A nanobody against a DUF1488 protein from Ancylobacter

A glutamate, the second of an adjacent pair on a helix, stands out from the surface of a DUF1488 domain-containing protein from Ancylobacter. The site around it includes small apolar residues, an arginine and a loop proline. The binder is a nanobody, numbered sequentially along its chain. Every structure and every judgement of binding here is computed rather than measured.

Target: MVLHHSAMPADDLPDSREIRFRLRGDKDLITCLVGWDVLDRLGDSEAASRADRLARFEEHRTGIEAAAMRKIDTSGAPDGVLRLKAADILQQ

Starting nanobody: EVQLVESGGGLVQAGESLRLSCAASGSIADAKVAGWYRQPPGKQREGVAAITLTGYEIYAESVKGRFAISKANAKNTVYLQMNSLRPEDTAVYYCKVYKGGRSYWGQGTQVTVSS

The two are predicted to dock like this:
Amino acid sequence: MVLHHSAMPADDLPDSREIRFRLRGDKDLITCLVGWDVLDRLGDSEAASRADRLARFEEHRTGIEAAAMRKIDTSGAPDGVLRLKAADILQQ
Amino acid sequence: EVQLVESGGGLVQAGESLRLSCAASGSIADAKVAGWYRQPPGKQREGVAAITLTGYEIYAESVKGRFAISKANAKNTVYLQMNSLRPEDTAVYYCKVYKGGRSYWGQGTQVTVSS
């Protein structure tokens, strides 16, 4: 499956401590999740607020989306959901 | 590189408005994110508002509906309109621009809101 960028805004989900964003698959949107812990590592500090976390996601969006596009080939998206871990975003 | 200079801070009464400006020494049209952070007395710096390359605006819940971010690419300037100010908004306000994989920060401008 080939995934494409979506212009839809990301959402901060404090109950699960994740950011949710979308990518376009062949026929449907794929829901992607990235943990707050991953964003803290990308910024080398704990994000202090919702605005801080969302801004950091947008700063790194291109790399996070590229990681999702690579991972779909190995894990698929069960129930339309693709979860990203720190290892998926850190490249060789 | 990019140098950022904030202005527009000051002492105001609760309920009043201020407009902060962040003048950049270079182009910000291609900045992935430009935004405002604040550090209240004795607290950690926190994100207030940001604007993305496509114009999407992000706000802290505590300022949503009161503050408005904007960017004037032709002037290389980021603005923060702050309405209905409260004593809790008292902080040093910093401009940040994320461009070319790097973060650039201003020196900060003091905003003090008296009750």

The target's Glu59 forms a salt bridge with Lys96 of the nanobody's CDR3, with Tyr98 resting alongside. In CDR1, Lys32 hydrogen-bonds to target Thr62, and Val33 lies against target Glu58 and Glu59. In CDR2, Thr52 meets target Glu58, Tyr56 covers target Pro9, and Ile58 sits on target Ala51 and Leu54. The nanobody's Tyr59 makes a backbone hydrogen bond with target Arg50, near the like-charged framework Lys64. This sequence is the first working design.

Once Y59P and Y98L are made, the nanobody is predicted to grip the target far more loosely. No reliable binding arrangement emerges. Proline lacks an amide hydrogen and may disturb the backbone bond to target Arg50, while leucine offers no flat ring to target Glu59. Either could be responsible.

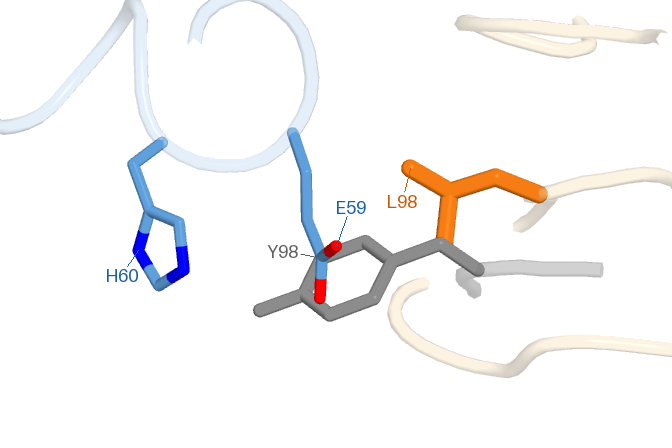
Y98L near target Glu59 and His60, with the old side chain gray, the new one orange and target residues blue. Throughout, dashed lines are the polar contacts of just the one model drawn; only those that persist from model to model count as bonds in the text.

In the modelling, Y59W with Y98P appears to compromise binding. Tryptophan keeps the backbone bond to target Arg50, and proline still touches target Glu59. The nanobody's Val33 gains target Ala55, its Tyr37 hydrogen-bonds to target Asp52, and its Lys64 no longer lies near Arg50. These seemingly helpful changes do not explain the loss.

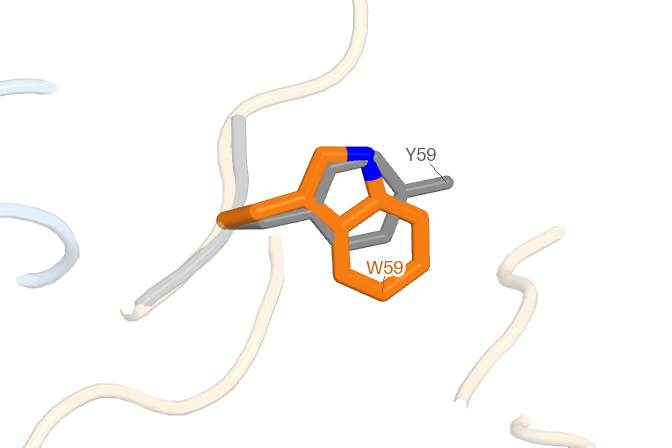
Y59W, with no target residue close enough to be drawn.

Should I58L and K96N be made, predicted recognition deteriorates sharply. The mutant has no dependable placement on the target. Neutral asparagine cannot maintain the salt bridge to target Glu59, and leucine reshapes the contact with target Ala51 and Leu54. The two effects cannot be separated.

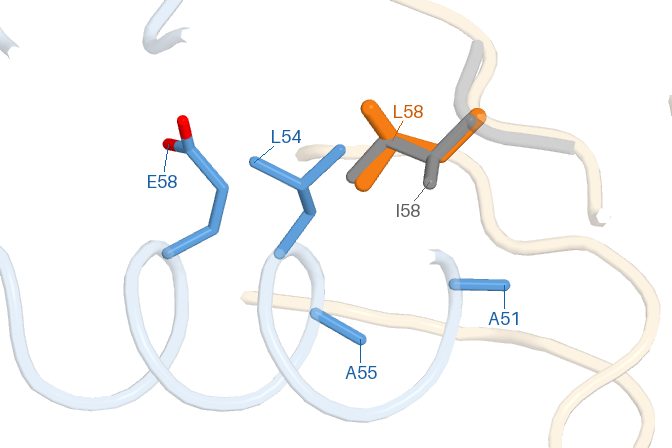
I58L laid onto the working design's pose, beside target Ala51, Leu54, Ala55 and Glu58.

For K32Y with I58V, the computed verdict is a large loss. The complex becomes uncertain. Tyrosine replaces the flexible amine that bonded to target Thr62, and valine, one carbon shorter than isoleucine, may cover the apolar patch less fully.

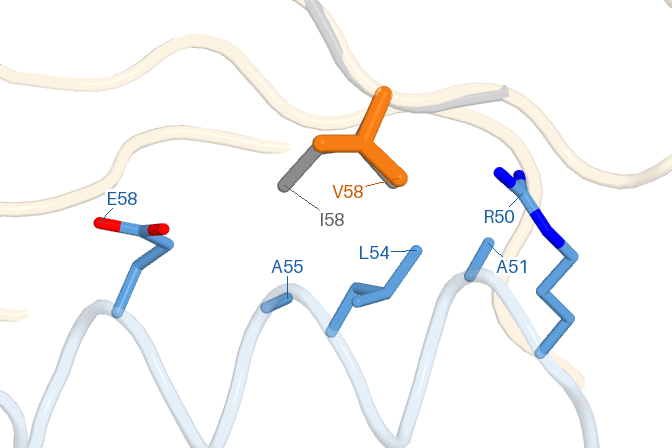
I58V overlaid on the working design's pose, near target Ala51, Leu54 and Ala55.

With K32R and I58L in place, the expected grip is much looser. Again no convincing complex forms. Both replacements are conservative, arginine keeping the charge and leucine the volume, which suggests that shape matters at one position or both.

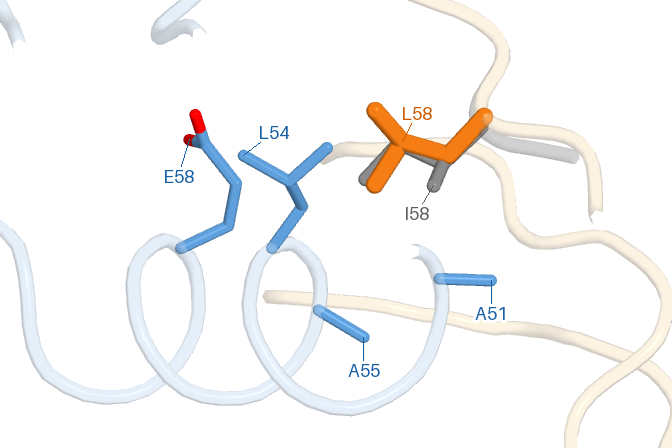
I58L beside target Ala51, Leu54, Ala55 and Glu58.

The pairing of I58E and Y98F appears, by calculation, to compromise binding severely. Its contacts cannot be read with confidence. Glutamate would bring a charge onto apolar surface near target Glu58, a plausible penalty, though the loss of the tyrosine hydroxyl beside target Glu59 may also count.

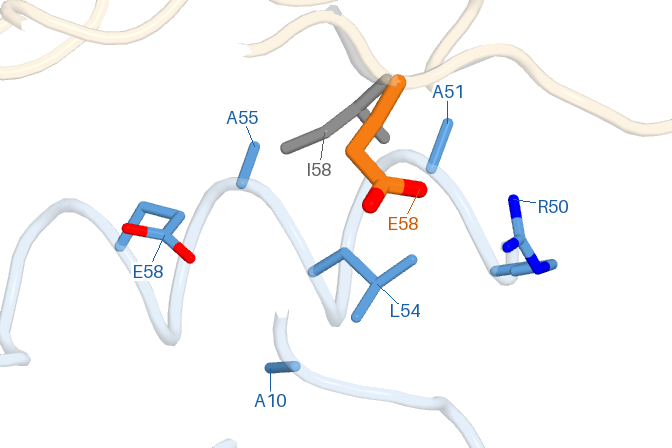
I58E superposed on the working design's pose, near target Ala51, Leu54 and Glu58.

Should I58H be made alone, modelled recognition declines steeply. The nanobody finds no trustworthy position, and here a single replacement accounts for it. A flat, polar imidazole probably fits target Ala51 and Leu54 less well than a branched hydrocarbon does.

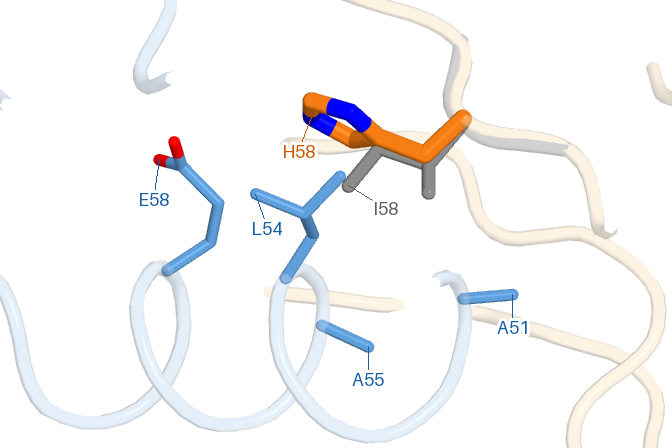
I58H laid onto the working design's pose, facing target Ala51, Leu54 and Ala55.

For V33H with T52S, the predicted verdict is a heavy loss. No well-defined complex remains. Both original side chains lie against target Glu58; histidine may crowd that spot, while serine removes a methyl group from it.

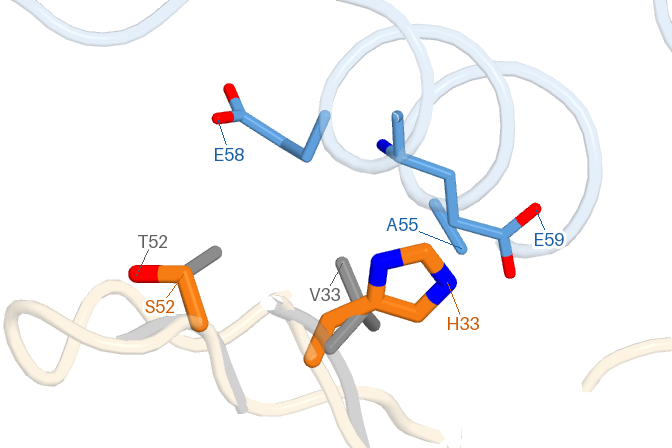
V33H and T52S overlaid on the working design's pose, by target Ala55, Glu58 and Glu59.

Once T52V is made, the nanobody is expected to hold the target more tightly. Valine rests on target Glu58 as threonine did, with nearly the same shape but a methyl in place of the hydroxyl. The contact probably uses the glutamate's hydrocarbon stem, which suits an apolar partner. This mutant becomes the working design.

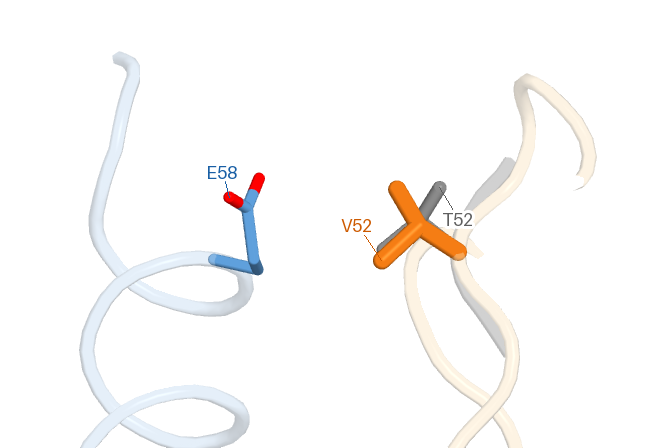
T52V against target Glu58.

In the predictions, I58L with Y59S appears to weaken binding greatly. Leucine shifts from target Ala51 and Leu54 to Leu54 and Ala55. Serine only grazes target Arg50 and Ala51, without the backbone bond. The nanobody's Glu61 loses a salt bridge it makes with Arg50 in the working design, and its Lys64 is no longer nearby. This edge seems to loosen, despite a new hydrogen bond from nanobody Tyr37 to target Asp52.

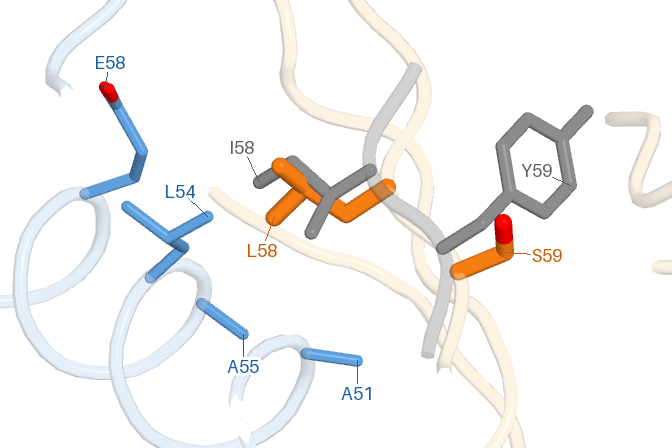
I58L and Y59S, with target Ala51, Leu54, Ala55 and Glu58.

Should G55D and G100Q be made, predicted recognition improves. Neither position, in CDR2 and CDR3 respectively, touches the target steadily before or after. However, the nanobody's Leu53 now reaches target Ala7, Pro9 and Glu58, while its Val33 leaves Glu58 and Glu59. Replacing flexible glycines may settle the loops differently, though neither replacement can be credited alone. Both enter the working design.

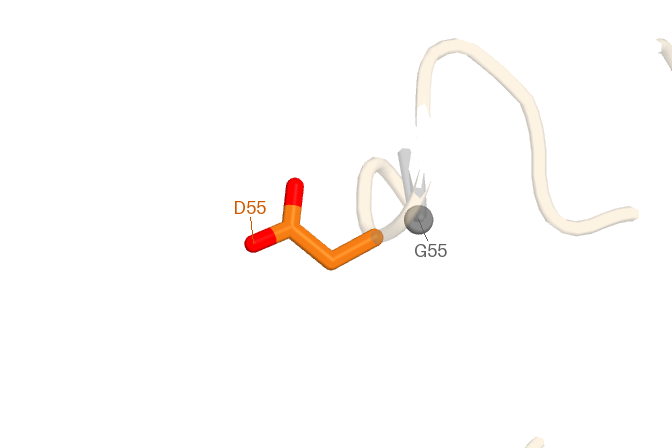
G55D, with no target residue near enough to be shown.

For Y59S with Y98M, the computed result is a large loss. The mutant has no reliable docked structure. It gives up two aromatic rings, one at the residue bonded to target Arg50 and one against target Glu59, and either may be needed for support.

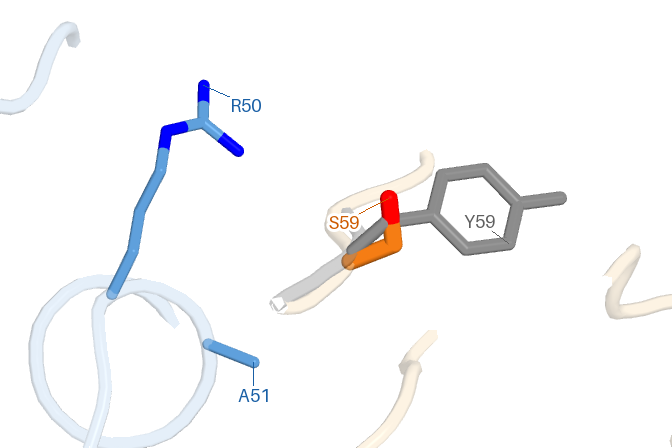
Y59S superposed on the working design's pose, near target Arg50 and Ala51.

Once T54L is made, the modelled grip is far looser. This CDR2 position has no lasting target contact as either threonine or leucine, but neighbouring Leu53 loses target Ala7. The effect is presumably indirect, through the shape of the loop, and that one contact hardly explains its size.

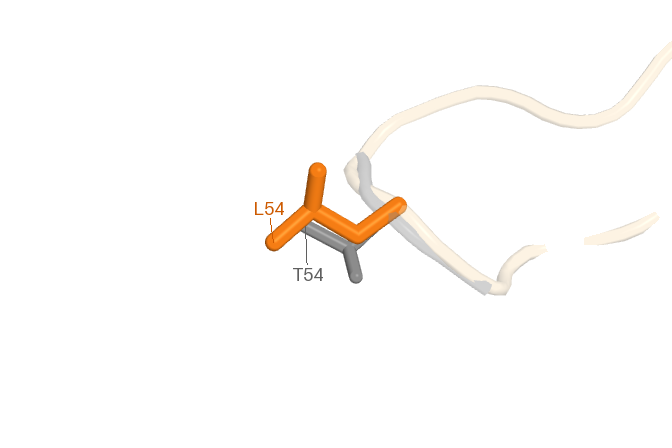
T54L, with no target residue within drawing distance.

By calculation, V33P with Y98T appears to damage binding badly. No credible complex is found. Proline constrains the backbone where the nanobody's Val33 now rests on target Ala55, and threonine is probably too short to cover target Glu59 as tyrosine does.

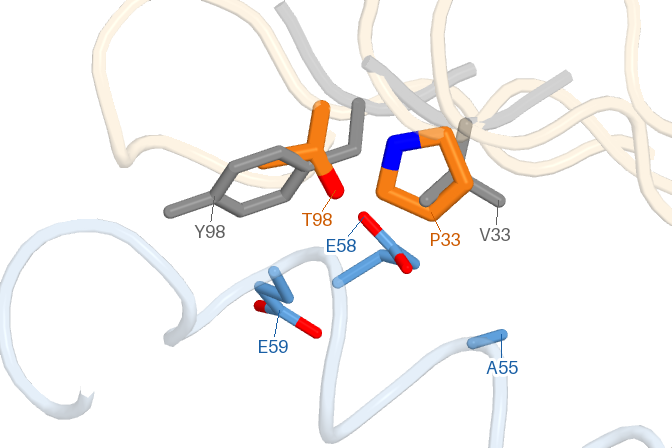
V33P and Y98T laid onto the working design's pose, by target Ala55, Glu58 and Glu59.

Should I58F and Y59F be made, expected recognition falls off sharply. The nanobody's placement is again unresolved. A phenyl ring at position 58 is apolar but may be too bulky for target Ala51 and Leu54. Position 59 loses only a hydroxyl, whose contribution is not isolated.

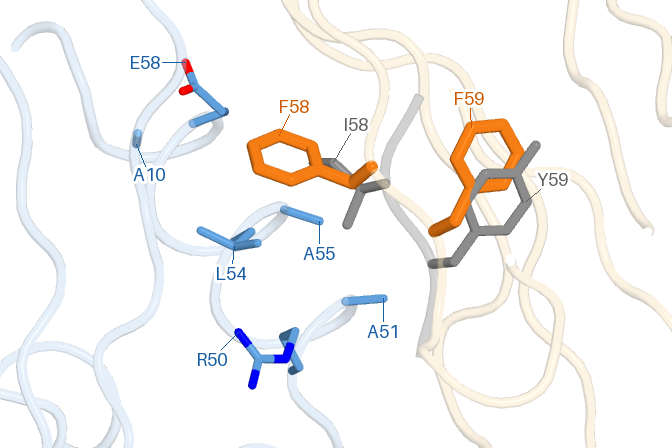
I58F and Y59F overlaid on the working design's pose, near target Arg50, Ala51 and Leu54.

For T54L with E57P, the predicted verdict is a gain. Neither CDR2 position contacts the target steadily, before or after. Since T54L alone does much worse, E57P makes the difference in this setting, although it is untested by itself. Proline may hold the loop in a shape that accommodates leucine, or it may help by removing a negative charge near an acidic site; the contacts do not say. Both replacements are kept.

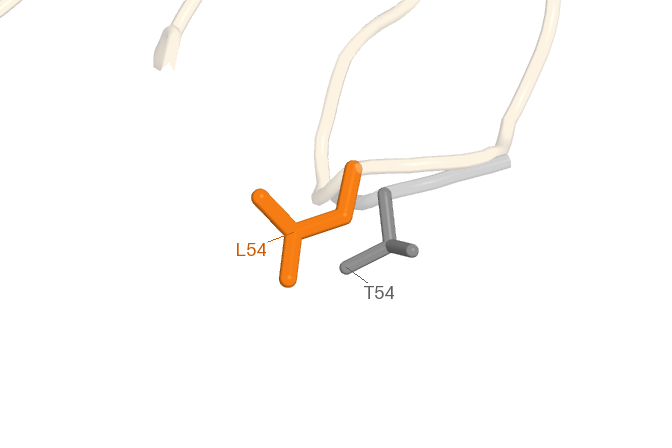
T54L, without any target residue close enough to appear.

This mutant is the best design overall. It carries T52V, T54L, G55D, E57P and G100Q, has a confidently modelled interface, and is predicted to bind far better than the starting nanobody.

Final nanobody: EVQLVESGGGLVQAGESLRLSCAASGSIADAKVAGWYRQPPGKQREGVAAIVLLDYPIYAESVKGRFAISKANAKNTVYLQMNSLRPEDTAVYYCKVYKQGRSYWGQGTQVTVSS

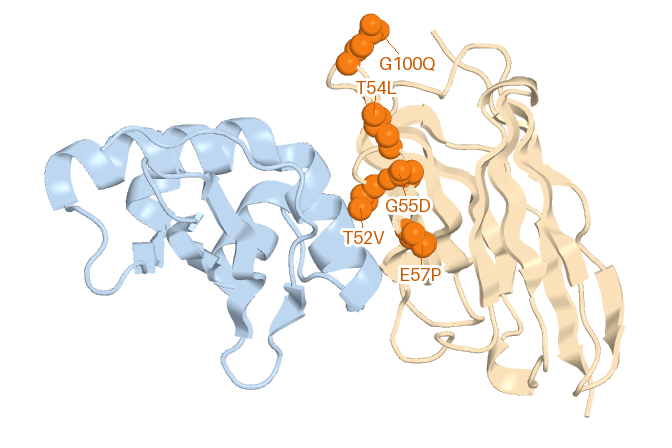
The final complex, with the target pale blue, the nanobody pale orange and the side chains that differ from the start as orange spheres.

Against this target, the predictions favor apolar packing along the helix, flanked by polar contacts. Nanobody position 58 suits isoleucine, which ends up on target Leu54 and Ala55. Every mutant altering it fares far worse, although only histidine is tested alone. Valine is preferred to threonine at position 52, against target Glu58. The nanobody's Leu53 and Tyr56 cover target Pro9, its Val33 lies on target Ala55 and Glu59, and its framework Gln44 and Gly47 extend the interface to target Ala48, Ser49 and Asp52.

The predictions also favor keeping the nanobody's Lys96 and Tyr98 at target Glu59, Lys32 at target Thr62, and Tyr59 at target Arg50, though that evidence comes from paired replacements. They count against polar, charged or bulky residues at position 58, and against leucine at nanobody position 54 without proline at 57. The remaining gains arise at loop positions with no steady target contact, where replacements are best judged in combination.